Minibinder mutations against an Aha1-like domain from Cellvibrionales

The target was a Cellvibrionales protein containing an Activator of Hsp90 ATPase homologue 1/2-like C-terminal domain.

Target sequence: MISDTAVASDVVIIQAPAELVWSILVDFERYSEWNRFCPQIKSTLELGAAVEMMTDLGFGLQPQTEYMSCIEPPNKIAWSMDNKPGDPIHACRSQCITALSHDSCSYYTVDDFSGEYMPAMLEQFGVGIERGFNRCASDLKEYAEQRYQRGSA

Starting binder, 63 residues: MTEEEAVQLIARLIEENGIKTNPDAISLIYEVFPGIQARDAIVLLLKVIEELERRGYLKKRNN

The predicted pose of the binder on its target:
Amino acid sequence: MISDTAVASDVVIIQAPAELVWSILVDFERYSEWNRFCPQIKSTLELGAAVEMMTDLGFGLQPQTEYMSCIEPPNKIAWSMDNKPGDPIHACRSQCITALSHDSCSYYTVDDFSGEYMPAMLEQFGVGIERGFNRCASDLKEYAEQRYQRGSA
Amino acid sequence: MTEEEAVQLIARLIEENGIKTNPDAISLIYEVFPGIQARDAIVLLLKVIEELERRGYLKKRNN
């Protein structure tokens, strides 16, 4: 979904507990096992920590550094650009988990934008971002469900 | 170098190499500035597009 100010994945239903999905999202060393959108990430789970990523916005893997801005386990983690006044683009990417039962949850990821160049950026790159976020959501679903099945056996 | 110098350099290289697409222009930016952050590359490209329109290399017929 692309709005005037945001790009979001579809909401995926994951047949695994929210706490397991959370544990996957914060296990940064294992992102290369599942996340084709962001196969490399380095951070600590602390507000303000640098989040150093390799991400594929449609042009192959490119470096991206943001800063941890929200940690609300097991429901929400977010990281943001510097977002200094006058920056051409401000961005905050959130990943959101909602428990549906003890064995299931929903997940989506959204990037909220502002700044002078936000309309041009969405026009030129919004579709690529949306595709990357949907890939991330689908990969998370598959990985979490496989891990839950193995752990439940 | 300054952002304006980078815009002028990339715009010139785009013209000299006949680059016409965003993927090729982004690839050029990453070749010239290894390790540039993705957001900075995007902003640079958007500013380069404005400069190329000013130079007449790109047409402003998209509004």
């Amino acid at each position: 979904m692309i709005s005037d100010t945001a790009v979001a994945s579809d909401v995926v239903i994951i047949q695994a507990p929210a706490e397991l999905v959370w544990s996957i999202l914060v296990d940064f060393e294992r992102y290369s096992e599942w996340n084709r959108f962001c196969p490399q990430i380095k951070s600590t789970l602390e507000l303000g920590a640098a989040v150093e990523m390799m991400t594929d916005l449609g042009f192959g893997l490119q470096p991206q550094t943001e800063y941890m801005s929200c940690i609300e386990p097991p429901n929400k983690i977010a990281w943001s650009m510097d977002n200094k006044p006058g920056d051409p683009i401000h961005a905050c990417r959130s990943q959101c988990i909602t428990a549906l039962s003890h064995d299931s949850c929903s997940y989506y990821t959204v990037d909220d934008f502002s700044g002078e160049y936000m309309p041009a950026m969405l026009e030129q790159f919004g579709v690529g971002i949306e595709r990357g976020f949907n890939r991330c959501a689908s990969d998370l679903k598959e990985y979490a469900e496989q891990r839950y099945q193995r752990g439940s056996a | 170098m300054t952002e304006e110098e980078a815009v002028q350099l990339i715009a010139r290289l785009i013209e000299e190499n006949g680059i016409k697409t965003n993927p090729d222009a982004i690839s050029l930016i990453y070749e010239v500035f290894p390790g540039i952050q993705a957001r900075d590359a995007i902003v640079l490209l958007l500013k380069v597009i404005e400069e190329l329109e000013r130079r007449g290399y790109l047409k402003k017929r998209n509004n």

The site on the target combined a strand running from Gln62 to Thr65, a helix carrying Ala120, Met121, Gln124 and Phe125, and loops presenting Phe59, Met81, Pro88, Ile89 and Tyr117. The binder met it with helices 2 and 3 and the loop between them. Every structure and every effect on binding reported here was computed, not measured. Each mutant was made from the running best, initially the starting design, and compared with it.

1. Y30R/L46P replaced binder Tyr30, which lay against target Gln62, and binder Leu46, which nestled among target Tyr117, Ala120, Met121, Gln124 and Phe125. The predicted affinity of this pair trailed that of the running best by a wide margin. No reliable bound arrangement emerged. Proline probably disrupted helix 3 where it faced the target, although this mutant alone could not separate the two mutations.

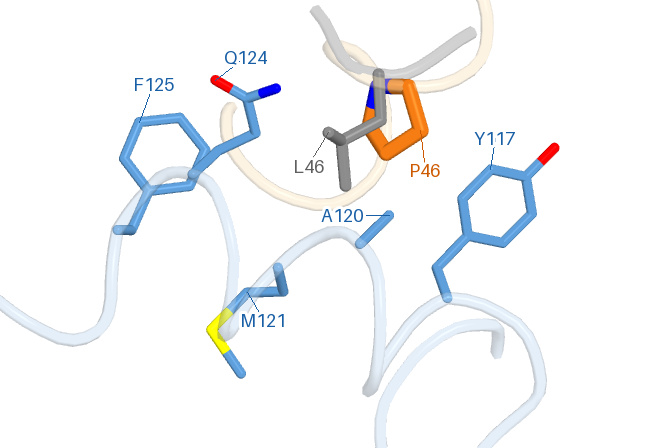
L46P laid onto the earlier pose, with the old side chain gray, the new one orange, and target Tyr117, Ala120, Met121, Gln124 and Phe125 blue. In every panel, a dashed line is a polar contact in that particular model; the description keeps to bonds found in a majority of the models.

2. N22D put a charge on binder helix 2, where Asn22 had hydrogen-bonded to target Gln124. According to the model, it likely had no effect on binding. Asp22 only grazed Gln124, while binder Leu45 came against target Phe125. The hydrogen bond therefore seemed dispensable.

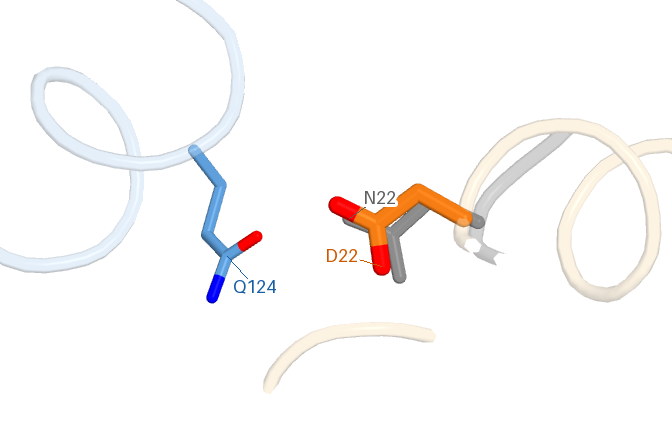
N22D beside target Gln124.

3. Q37E/E50K changed binder Gln37, a loop residue that touched target Gln64 and hydrogen-bonded to Thr65, and binder Glu50, which leaned on and hydrogen-bonded to target Tyr117. In this mutant, predicted binding was preserved. Glu37 kept the strand contacts, presumably because its oxygens could still accept hydrogen bonds. Lys50 found no lasting partner, suggesting that the link to Tyr117 was not essential, though binder Pro23 and Leu45 gained contacts with target Phe59 and Phe125, respectively.

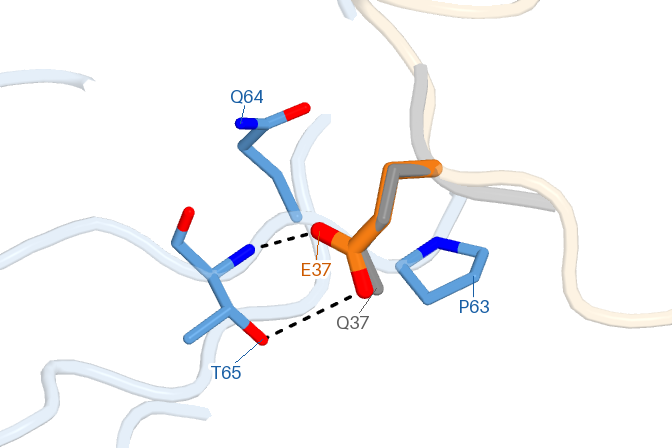
Q37E with target Pro63, Gln64 and Thr65.

4. A11V/E15K altered Ala11 and Glu15 of binder helix 1, neither of which had a steady hold on the target. The variant's modelled grip neither tightened nor loosened. The new side chains also stayed clear of the target, probably explaining why extra bulk and a reversed charge mattered little. Elsewhere, binder Leu45 met target Phe125, and binder Gln37 lost a hydrogen bond to target Thr65.

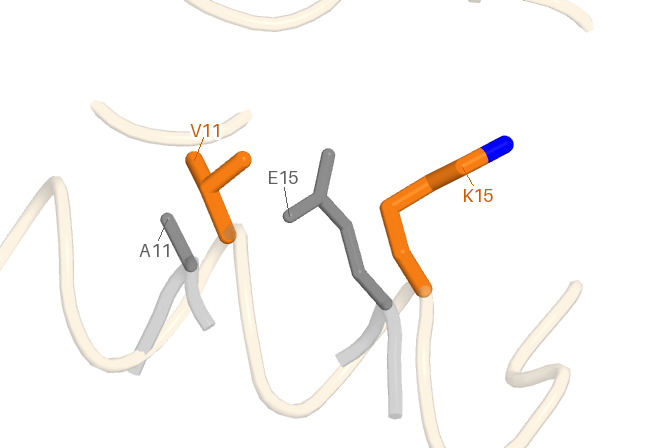
A11V/E15K on the binder, with no target residue near enough to draw.

5. V43Y enlarged Val43 of binder helix 3, which had rested on the target loop at Pro88 and Ile89. The mutation left predicted affinity about where it was. Tyr43 kept Pro88 and exchanged Ile89 for Tyr117, while binder Lys47 hydrogen-bonded to Tyr117 and binder Leu45 and Ile49 reached the target helix. There was apparently room for a ring, but the added contacts brought no evident benefit.

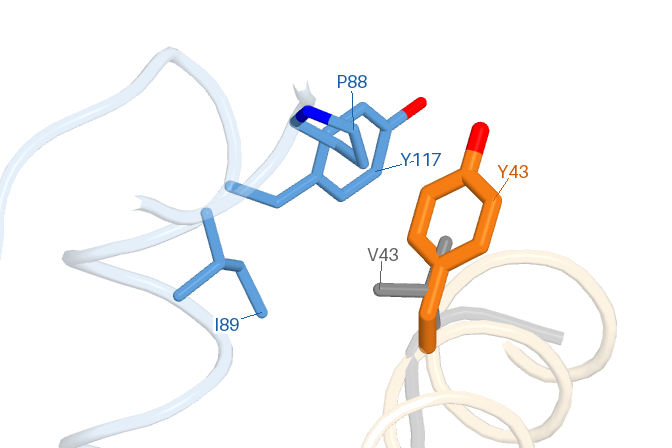
V43Y among target Pro88, Ile89 and Tyr117.

6. N22I/Q37S replaced two binder amides, Asn22 with its hydrogen bond to target Gln124 and Gln37 with its hold on target Gln64 and Thr65. The computed affinity fell below that of the running best. The binder could not be placed with confidence, leaving its contacts unknown. Serine may have been too short to reach Thr65 as glutamine and glutamate had, but a cost from Ile22 could not be excluded.

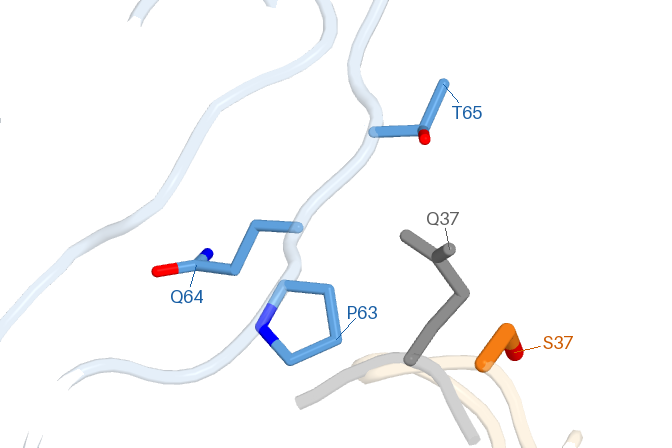
Q37S with target Pro63, Gln64 and Thr65.

7. I42V trimmed a carbon from Ile42 of binder helix 3, which had pressed on target Phe125. From what the model said, binding was likely unchanged. Val42 still met Phe125 and also touched target Met121, while binder Gln37 lost part of its hold on target Thr65. A smaller branched side chain appeared sufficient for this hydrophobic patch.

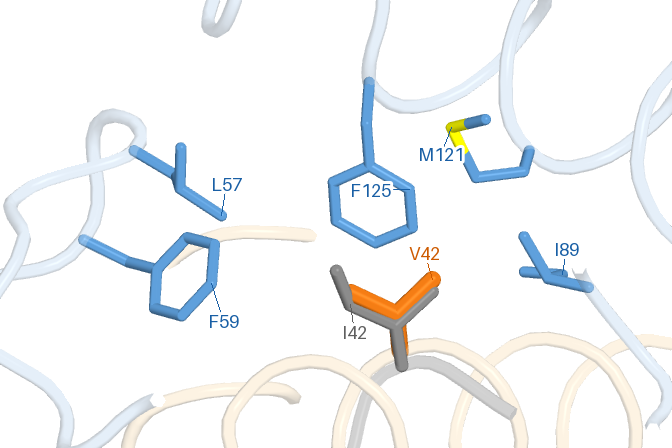
I42V with target Leu57, Phe59, Ile89, Met121 and Phe125.

8. Y30R, this time alone, replaced the tyrosine of binder helix 2 that lay against target Gln62. Predicted binding was enhanced, and this mutant became the running best. Arg30 kept the Gln62 contact and hydrogen-bonded to the backbone of target Phe59 and Leu61, plausibly because its long side chain could bring donors to exposed carbonyls. Binder Pro23, Ile26 and Ala38 gained contacts with target Phe59, Phe125 and Gln62, respectively, although binder Gln37 drew partly away from target Thr65. The result also pointed to L46P as the cause of the first mutant's decline.

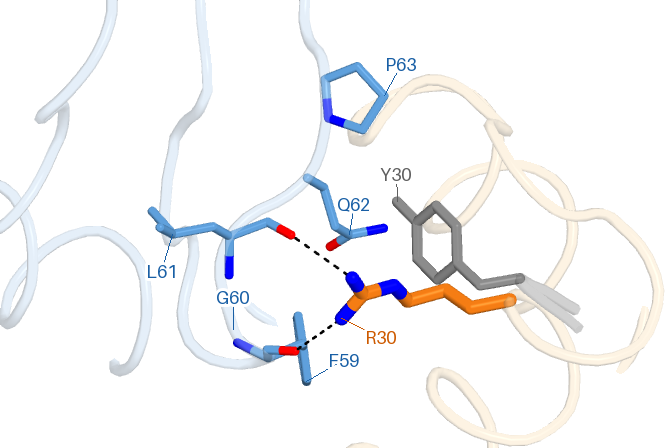
Y30R alongside the target segment from Phe59 to Pro63.

9. P23L/I26L changed binder Pro23 and Ile26 in helix 2, both touching target Phe59 and the latter also Phe125. The variant's predicted grip was neither tighter nor looser than that of the running best. Both leucines lay on Phe59, but Leu26 did not reach Phe125, and binder Arg30 lost its bond to target Leu61. The Phe59 ring seemed to accept several aliphatic shapes.

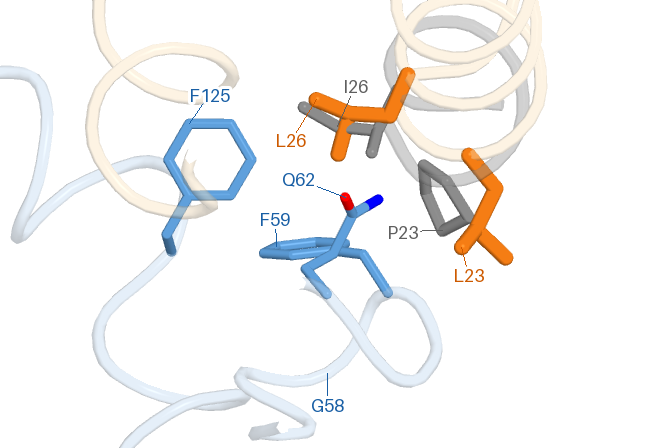
P23L/I26L near target Gly58, Phe59, Gln62 and Phe125.

10. I26R/Q37R placed arginines at binder Ile26, which had touched target Phe59 and Phe125, and binder Gln37, which had met target Gln64 and the Thr65 backbone. The mutations severely compromised predicted affinity, and no dependable pose was found. A charge may have been poorly accommodated in the hydrophobic space between the rings, and the Arg37 side chain could not accept hydrogen bonds as glutamine or glutamate could. Either or both might have been responsible.

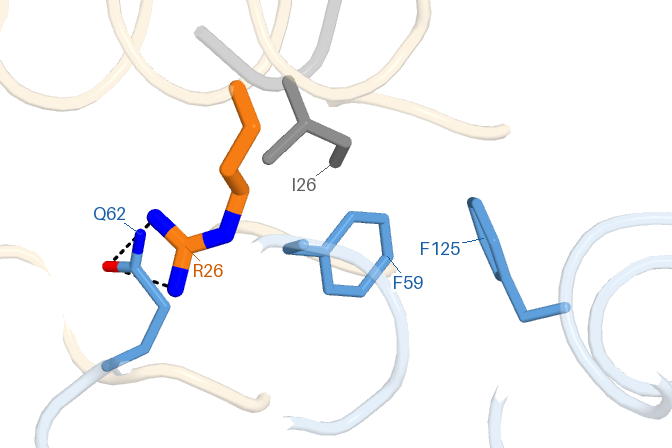
I26R with target Phe59, Gln62 and Phe125.

11. R61H changed Arg61 in the binder's tail, which had formed a salt bridge with target Glu123. The affinity expected from it roughly equalled that of the running best. His61 made no persistent contact with the target. The bridge probably contributed little, as is common for exposed ion pairs near a chain end.

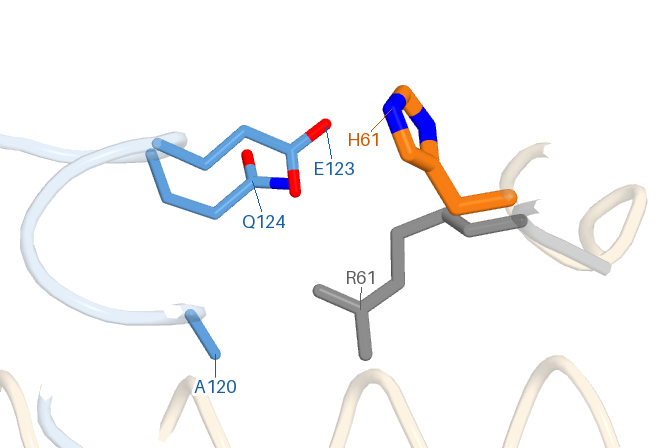
R61H near target Ala120, Glu123 and Gln124.

12. I42V/R61K made conservative changes at binder Ile42, against target Phe125, and binder Arg61, paired with target Glu123. The model indicated that they likely made no difference to binding. Val42 stayed on Phe125, and Lys61 lay along Glu123 and kept the salt bridge, while binder Arg39 lost a contact with target Gln64. Similar side chains apparently did similar work.

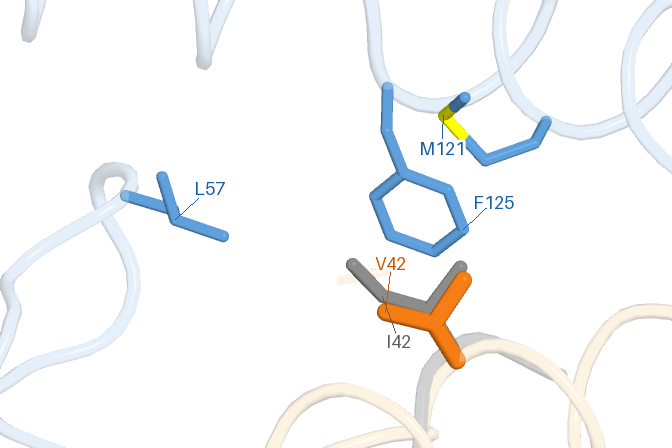
I42V with target Leu57, Met121 and Phe125.

13. R30F/L45F/K59P replaced binder Arg30, which had touched target Gln62 and bonded to the nearby backbone, binder Leu45, on target Phe125, and binder Lys59, which had no stable partner. Modelled binding was enhanced, and all three mutations passed into the running best. Phe30 gave up the hydrogen bonds and lay against target Phe59 and Gln62, Phe45 spanned target Gln124 and Phe125, and binder Pro59 stayed off the target. Target Phe59 also gained binder Ile42 as a neighbour and lost Pro23. Aromatic packing may have suited the target's phenylalanines, or proline may have steadied the tail, but no single mutation could be credited.

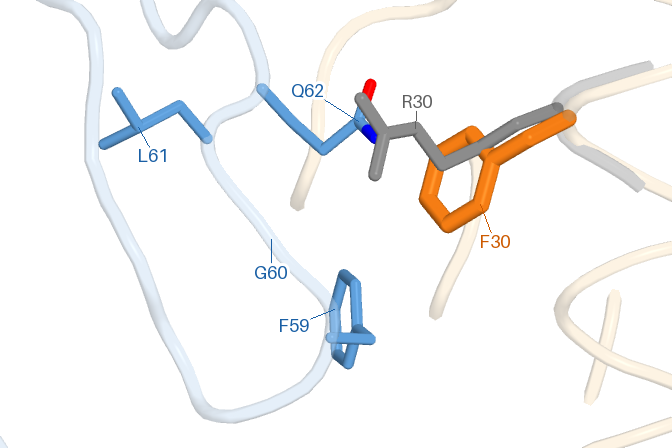
R30F beside target Phe59, Gly60, Leu61 and Gln62.

14. N22V removed the amide through which binder Asn22 hydrogen-bonded to target Gln124. The computed grip on the target neither tightened nor loosened. Val22 merely brushed Gln124, as aspartate had earlier, which again suggested that this bond carried little weight.

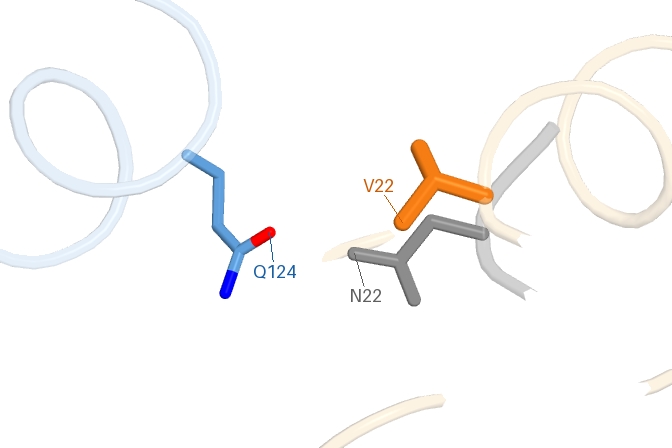
N22V beside target Gln124.

15. I26L/L46E changed binder Ile26, on target Phe59 and Phe125, and binder Leu46, seated against target Tyr117, Ala120, Met121, Gln124 and Phe125. The pair greatly boosted predicted affinity and was carried forward in the running best. The binder shifted on the target, so that Leu26 touched Phe59 and Gln124 while Glu46 kept only Tyr117 and Ala120. Binder Phe30 reached target Phe125, and binder Gln37 regained a hydrogen bond to target Thr65. Binder Ala38 and Arg39 lost their backbone bonds to target Pro63 and Gln64, and binder Asn22 now rested on Gln124 without bonding. Glutamate is costly to bury and may have encouraged a new seating that left it at the rim of the patch. I26L had shown no benefit alongside P23L, but neither mutation was tested alone, so the gain belonged to the pair.

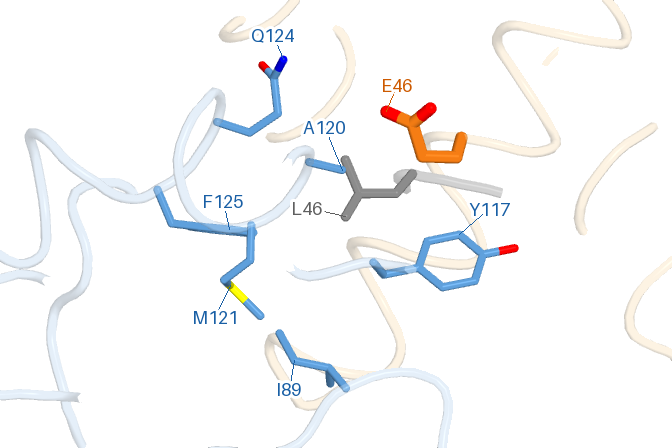
L46E with target Ile89, Tyr117, Ala120, Met121, Gln124 and Phe125.

16. N22D/P34I altered binder Asn22, resting on target Gln124, and binder Pro34, a loop residue that only skimmed target Gln62 and Pro63. The predicted affinity lagged far behind that of the running best, and no trustworthy complex was obtained. The slight contacts of Pro34 did not explain this, but its rigid ring may have shaped the loop leading to Gln37. N22D had been tolerated alone, though in an earlier pose, so its share remained uncertain.

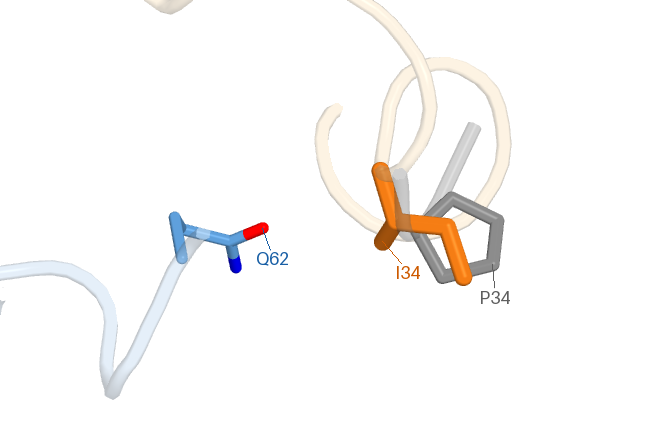
P34I laid onto the earlier pose, near target Gln62.

The best design overall was mutant 15, which carried I26L/Y30F/L45F/L46E/K59P relative to the start. It was predicted to bind far better than the starting design, with a confidently modelled interface.

Final binder: MTEEEAVQLIARLIEENGIKTNPDALSLIFEVFPGIQARDAIVLFEKVIEELERRGYLPKRNN

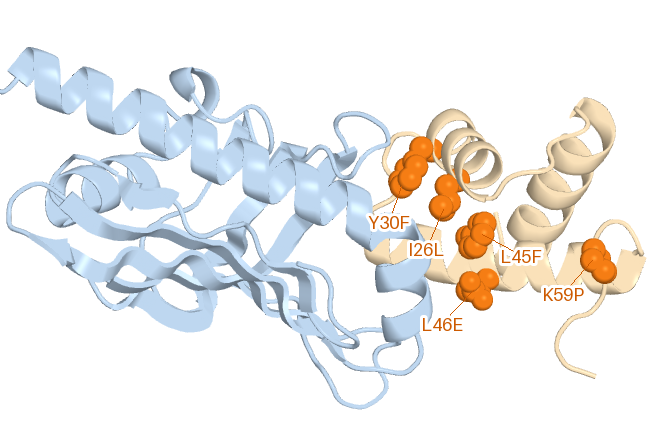
The final complex, with the target pale blue, the binder pale orange and the side chains that differ from the start as orange spheres.

The predictions favored a binder that covered target Phe59, Gln124 and Phe125 with hydrophobic side chains: aliphatic ones at binder positions 26 and 42, and phenylalanines, introduced together, at 30 and 45. At the target strand they favored a long hydrogen-bond acceptor at binder position 37, glutamine or glutamate, while binder Arg39 held the Thr65 backbone and touched Met81. Binder Val43 covered target Pro88 and Tyr117, and glutamate at 46, paired with Leu26, suited the edge of the site by Tyr117 and Ala120.

The polar contacts of binder positions 22, 50 and 61 appeared expendable, and additional contacts did not always improve predicted binding. The predictions argued most directly against proline within helix 3. They also disfavored arginines at 26 and 37, serine at 37 and loss of Pro34, although each of these was seen only in a double mutant.